# Fitting a nanobody to a bacterial DUF7716 domain

A histidine sits on a short helix of this bacterial DUF7716 domain-containing protein, offering a ring that can both pack against a partner and form hydrogen bonds. Nearby, an isoleucine and two lysines lie on strands. A 120-residue nanobody was modelled against this patch. All structures and binding effects here are model predictions, and experiments might show something different.

Target sequence: MNSANFKHKIYLIEDFIQLVKQKIERSEKYDPTFFYAIYTKEDSLFLGQKILISNTVSVSDDDSEIYPEDVIAHRFSYSCSDENIQDVIDLAIQQKPNATDGELVHALNHYLEKDNFLDLN

Starting nanobody: QVQLQESGGGLVQPGGSLRLSCAASGSISSGAIMGWYRQAPGKQREQVATILNEVLTNYADSVKGRFTISRDNAKNTVYLQMNSLKPEDTAVYYCNANQLTPDLELEDSWGQGTQVTVSS

Predicted starting complex, target first:
């Protein structure tokens, strides 16, 4: 099993979405090494955007957020969790198996802004 | 445009050591994420180790304590020291450079690979 071979890398968002559609960035068994977050330099998601995939944010004793070192080094900001993108993409593909990458990014933005799922049909 | 060339692979007995080198040509910033990946026949490519800023390293659990990634920015070269080699380490090893250019374009460059075979 190839844990963590997708983290600590910068992707085009649509290329990472392809990994999510194929579910190769997650484990069938519980495996915390597959936990990740998406980091961006922009406030919203868009097709062609560069994103950093890295470890989750942790919280220090004084409630300060501790970002992964690669996130800090490249000056990225937290965007969403692995569960966010996984749940949105899984539902979107279930609704519309031929959804375009643009539709998938739109669905993810909708979820993050509205805290509900976009109906693609 | 970065080009990467691996060297140092070969045949070694279990328990032996090898040192892989990855020479880069072209512009690589000190902030590039450099890494070693490997792919065994019939398996997906897996991340072995990454390094950022000569200091920030990550290792796959299967190699932690046995492999060491290092980077010499003056020579534009990344190394993978592999000790206590096991048959399970047999794979083609690839070097990777992943960076944003000053114009914020993604460069994700791969070498052509070097074969490591661990067999008695």

Residues are numbered sequentially along each chain, without an antibody numbering scheme. At the start, the nanobody's CDR1 and CDR2 loops met the target's helix around H74, while CDR3 lay against the target's K9, I10, Y11 and K50. A script chose the changes and applied them to the best design so far, called the template. Every changed residue belongs to the nanobody.

## Trial 1: L106F

L106, in CDR3, rested against the target's I10, Y11 and K50. With phenylalanine there, predicted affinity fell sharply, and the complex could not be modelled reliably. The rigid ring may be too large for the space leucine filled.

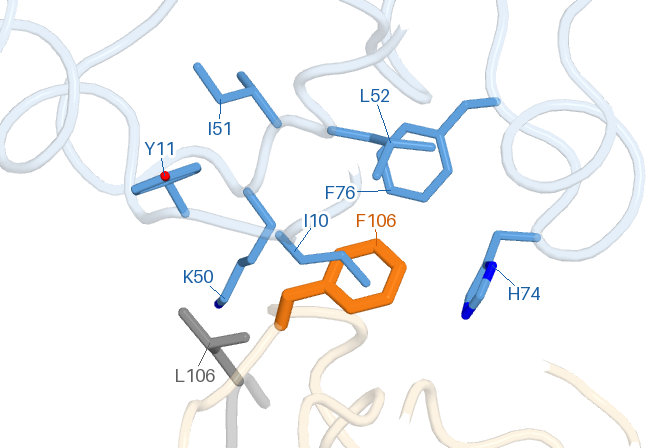
L106F laid onto the template's pose near target I10, Y11 and K50, with the old side chain gray, the new one orange and target residues blue. Only one of the repeated predictions is pictured each time, with dashes for its possible hydrogen bonds; the discussion ignores those that don't recur across predictions.

## Trial 2: L56I

The CDR2 residue L56 leaned on the target's E69. Its isoleucine replacement ranked higher and entered the template. I56 touched the same glutamate, while the nanobody's L100 lost contact with target F76. These contacts do not explain the gain, though branching nearer the backbone may steady the loop.

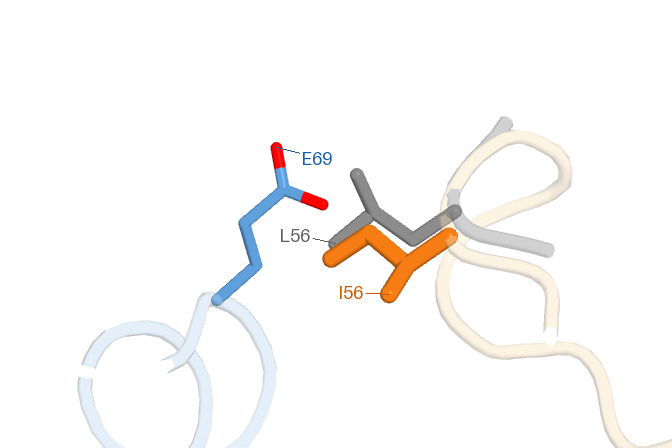
L56I beside target E69.

## Trial 3: I33T

In CDR1, I33 reached the target's H8, I10 and H74. The threonine variant badly underperformed in silico and had no dependable binding pose. This template seemingly relied on the larger nonpolar side chain to bridge the target's strand and helix.

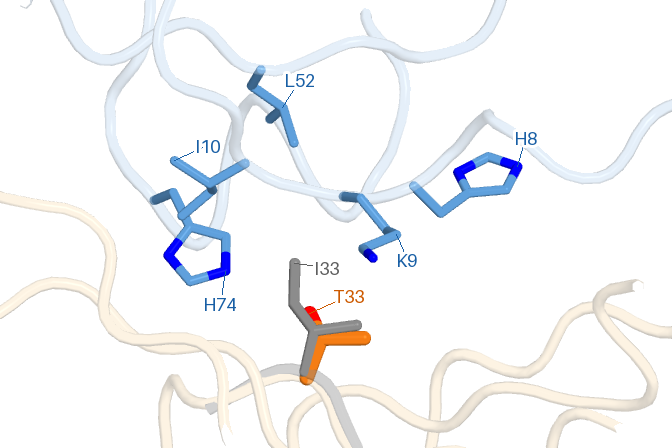
I33T superimposed on the template's pose, near target H8, I10 and H74.

## Trial 4: L106I

Isoleucine replaced the CDR3 leucine that touched target I10, Y11 and K50. Predicted binding was far weaker, with the nanobody's placement uncertain. Since the two residues are isomers, shape probably matters here as well as size.

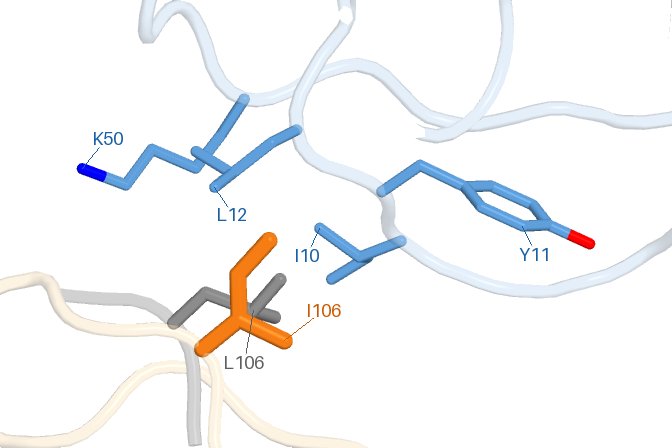
L106I among target I10, Y11, L12 and K50.

## Trial 5: D108P

D108, late in CDR3, formed a salt bridge with the target's K9. Proline ranked far lower and yielded no trustworthy complex. It removes the negative charge and restricts the backbone, and either could be responsible.

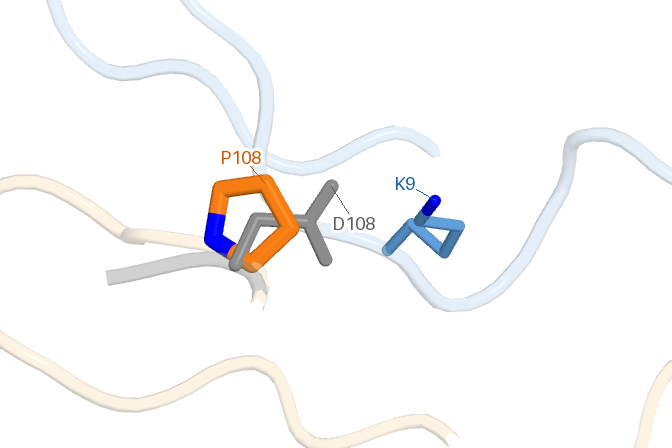
D108P overlaid on the template's pose, next to target K9.

## Trial 6: I33S

Serine took the place of I33, which contacted target H8, I10 and H74. The result was greatly inferior by the score, and its pose was unresolved. As with threonine, a small polar group probably could not supply the packing this template needed.

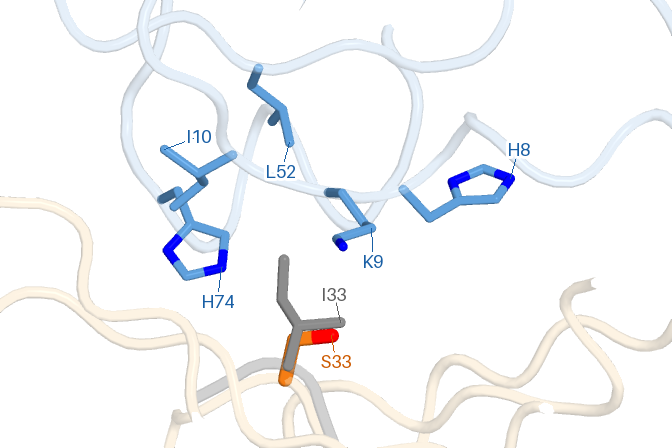
I33S placed in the template's pose, with target H8, I10 and H74.

## Trial 7: N98V

N98, in CDR3, touched the target's K9 and I10 and hydrogen-bonded to the backbone of I10. Valine brought a steep fall in predicted affinity and no credible pose. Its side chain cannot form hydrogen bonds, so the target's backbone may have been left without a partner.

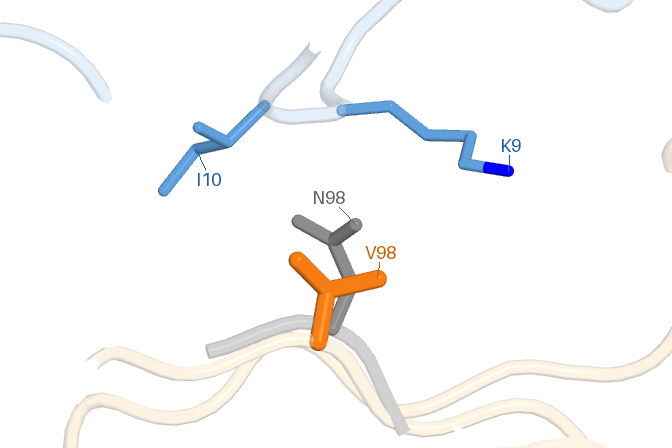
N98V laid onto the template's pose beside target K9 and I10.

## Trial 8: G31F and I33E

Both changes lay in CDR1, where the backbone of G31 hydrogen-bonded to target H74, and I33 met H8, I10 and H74. The pair ranked much lower, and the model could not place it with confidence. Added bulk at 31 or a partly buried charge at 33 could be the cause, but their effects cannot be separated.

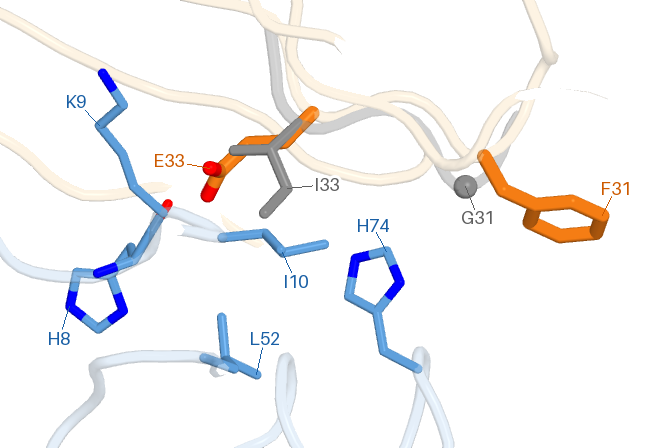
G31F and I33E superimposed on the template's pose, near target H8, I10 and H74.

## Trial 9: L104D

In the current template, L104 of CDR3 only grazed the target's K50. Aspartate outperformed it in silico and was carried forward. D104 made a backbone hydrogen bond with K50, as leucine had in the starting design, but no salt bridge. The gain may therefore reflect how the loop sat more than the new charge.

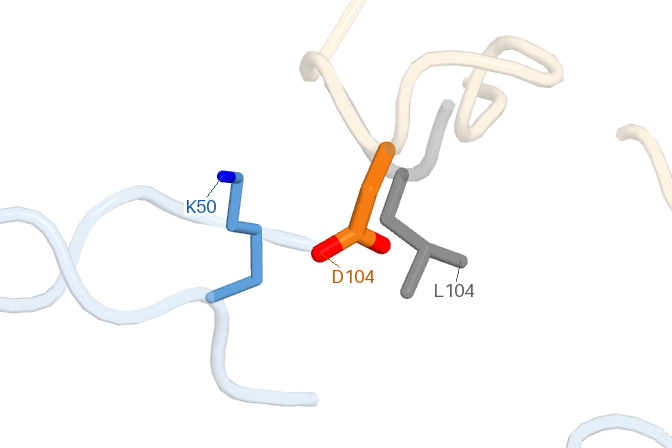
L104D next to target K50.

## Trial 10: N58Y and N98M

N58, in CDR2, lay against target H8 and hydrogen-bonded to it, while N98 touched target I10 and bonded to its backbone. Replacing both made predicted binding much weaker and left the pose in doubt. Larger side chains probably could not reproduce these short polar links, though neither change was tested alone.

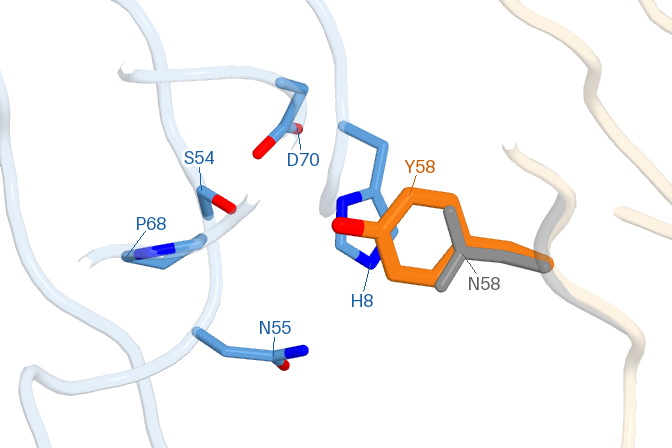
N58Y overlaid on the template's pose, near target H8, P68 and D70.

## Trial 11: L52N and D104G

The nanobody's L52, in CDR2, covered target D70 and H74, and D104 had its backbone bond with K50. This combination was far inferior by the score. N52 only brushed target A73 and H74, whereas G104 kept the bond. Lost packing on the helix is the likelier explanation, although the changes came together.

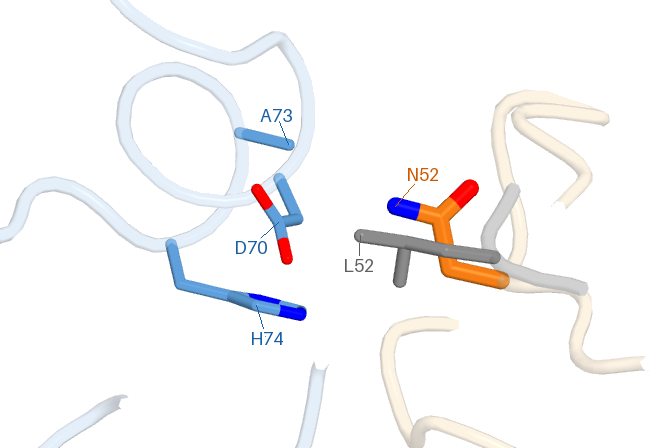
L52N facing target D70, A73 and H74.

## Trial 12: N98S

Serine replaced the asparagine that contacted target I10 and bonded to its backbone. Predicted affinity dropped steeply, and no convincing pose emerged. Serine can form hydrogen bonds but is shorter, so the result, alongside valine's, suggests a need for the amide's reach and geometry.

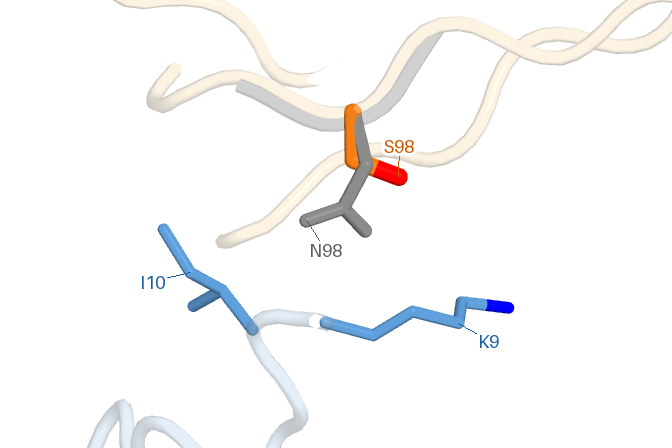
N98S placed in the template's pose, beside target K9 and I10.

## Trial 13: I56L

I56, resting on target E69, was returned to leucine. The reversal ranked lower. L56 still touched E69, but the nanobody's N58 lost its hydrogen bond to target H8. Isoleucine may help hold CDR2 in position for that bond.

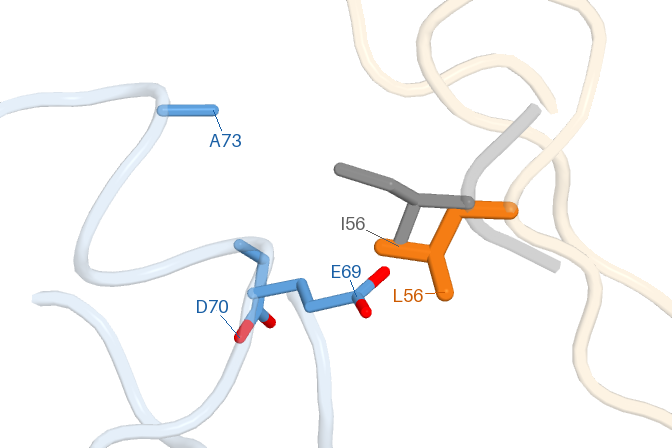
I56L near target E69, D70 and A73.

## Trial 14: I33S

Serine was tried again at 33, on a template carrying D104 in which I33 touched target H8 and H74. It underperformed in silico, though less severely than before. S33 made only marginal contact with H8. Reduced packing may account for the loss, whose size apparently depended on the rest of the design.

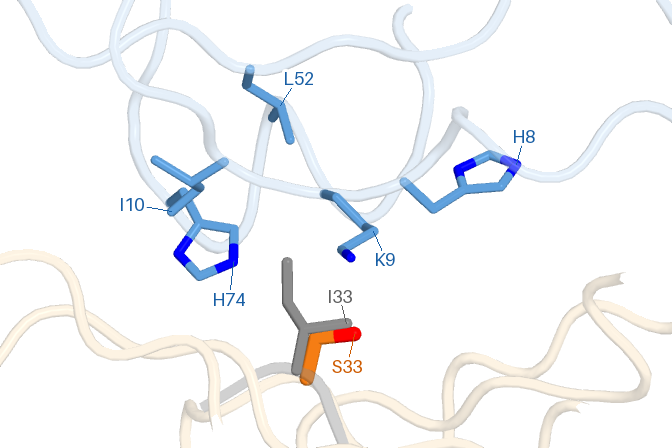
I33S with target H8, I10 and H74.

## Trial 15: G31E

G31 had no side chain to offer, only its backbone hydrogen bond to target H74. With glutamate, predicted affinity rose, and the change joined the template. E31 kept that bond and added a salt bridge to target R75, a plausible source of the gain.

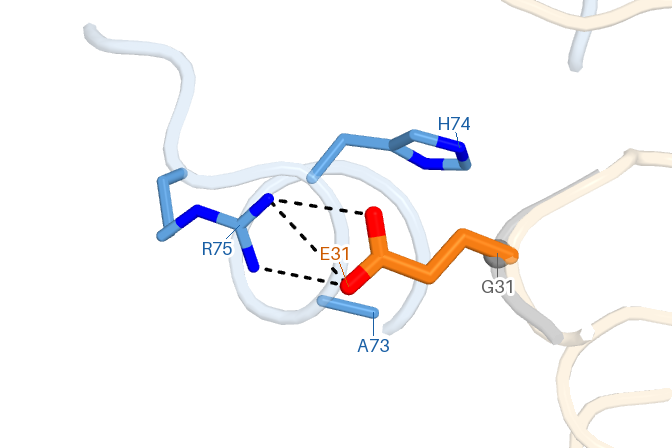
G31E beside target A73, H74 and R75.

## Trial 16: I56R

Arginine replaced I56, the CDR2 contact with target E69. The variant ranked far lower. R56 did pack against E69 and form a salt bridge with it, but the nanobody lost E31's bridge to target R75 and L52's contact with target H74. Accommodating the long side chain may have shifted the loops, costing more than the new charge pair returned.

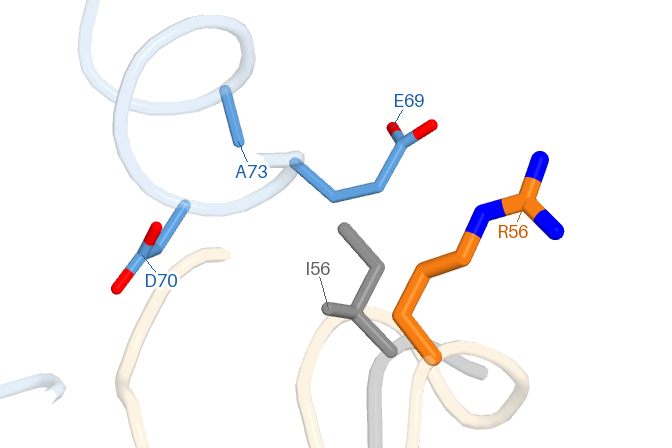
I56R near target E69, D70 and A73.

## Trial 17: L100F and D108S

Within CDR3, L100 lay against target I10 and K50, and D108 paired with target K9. Predicted binding was much weaker after both changed, and the modelled arrangement was unreliable. Crowding by the ring, loss of the salt bridge, or both could explain it.

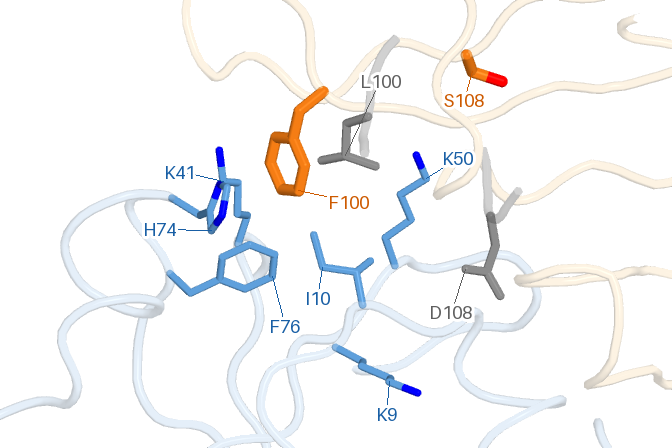
L100F and D108S with target K9, I10, K50 and F76.

## Trial 18: I33T and D104G

I33 now contacted target I10 and H74, and D104 still bonded to K50 through the backbone. Together, threonine and glycine were superior by the score and became the template. T33 only skimmed target H8 and H74, while G104 retained the bond. The nanobody also lost E31's backbone bond to target H74 and the contact of framework E46 with target N2.

These contacts do not account for the improvement, and neither change can be credited alone. Threonine had fared very poorly in trial 3, so its effect probably depended on the surrounding sequence.

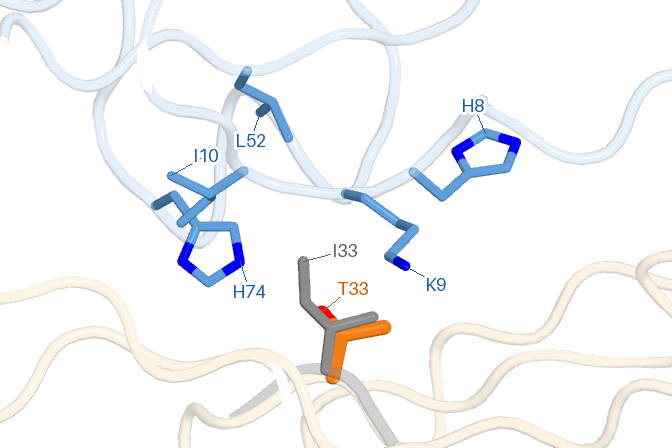
I33T near target H8, I10 and H74.

## What the target wants

The best design came from trial 18 and carried G31E, I33T, L56I and L104G. It ranked far higher than the start, with a confidently predicted interface.

Final nanobody: QVQLQESGGGLVQPGGSLRLSCAASGSISSEATMGWYRQAPGKQREQVATILNEVITNYADSVKGRFTISRDNAKNTVYLQMNSLKPEDTAVYYCNANQLTPDGELEDSWGQGTQVTVSS

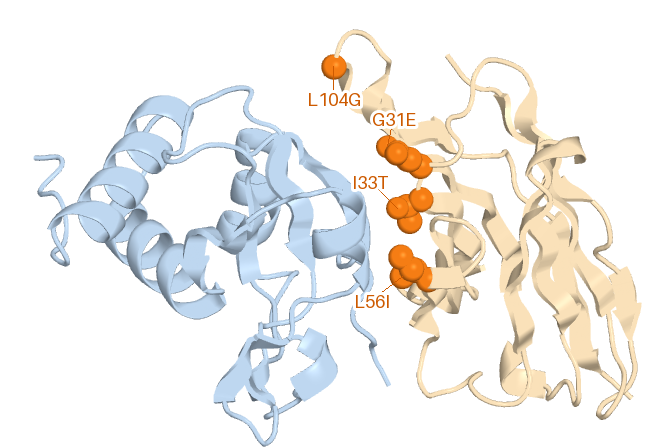
The final complex, with the target pale blue, the nanobody pale orange and side chains that differ from the start as orange spheres.

Along the target's strands, the predictions favor keeping the core of CDR3: asparagine at 98 for the backbone of I10, leucine at 106 against I10 and Y11, and aspartate at 108 opposite K9. L100 also lay against target I10 and K50, though it was never changed alone. Position 104 bonded to K50 through the backbone and needed no side chain in the final design.

On the helix, the predictions favor isoleucine at 56 against target E69, and probably leucine at 52 over D70 and H74. The nanobody's N58 supplied a hydrogen bond to target H8, and its untested framework residues R45, E46 and Q47 met the target's N-terminal loop. Glutamate at 31 helped when introduced, but neither it nor T33 was among the final design's clear contacts.

The predictions argue against a ring or an isoleucine at 106, replacing the amide at 98, proline at 108, and arginine at 56 despite its salt bridge. Small polar residues at 33 call for caution, since they ranked lower whenever introduced alone.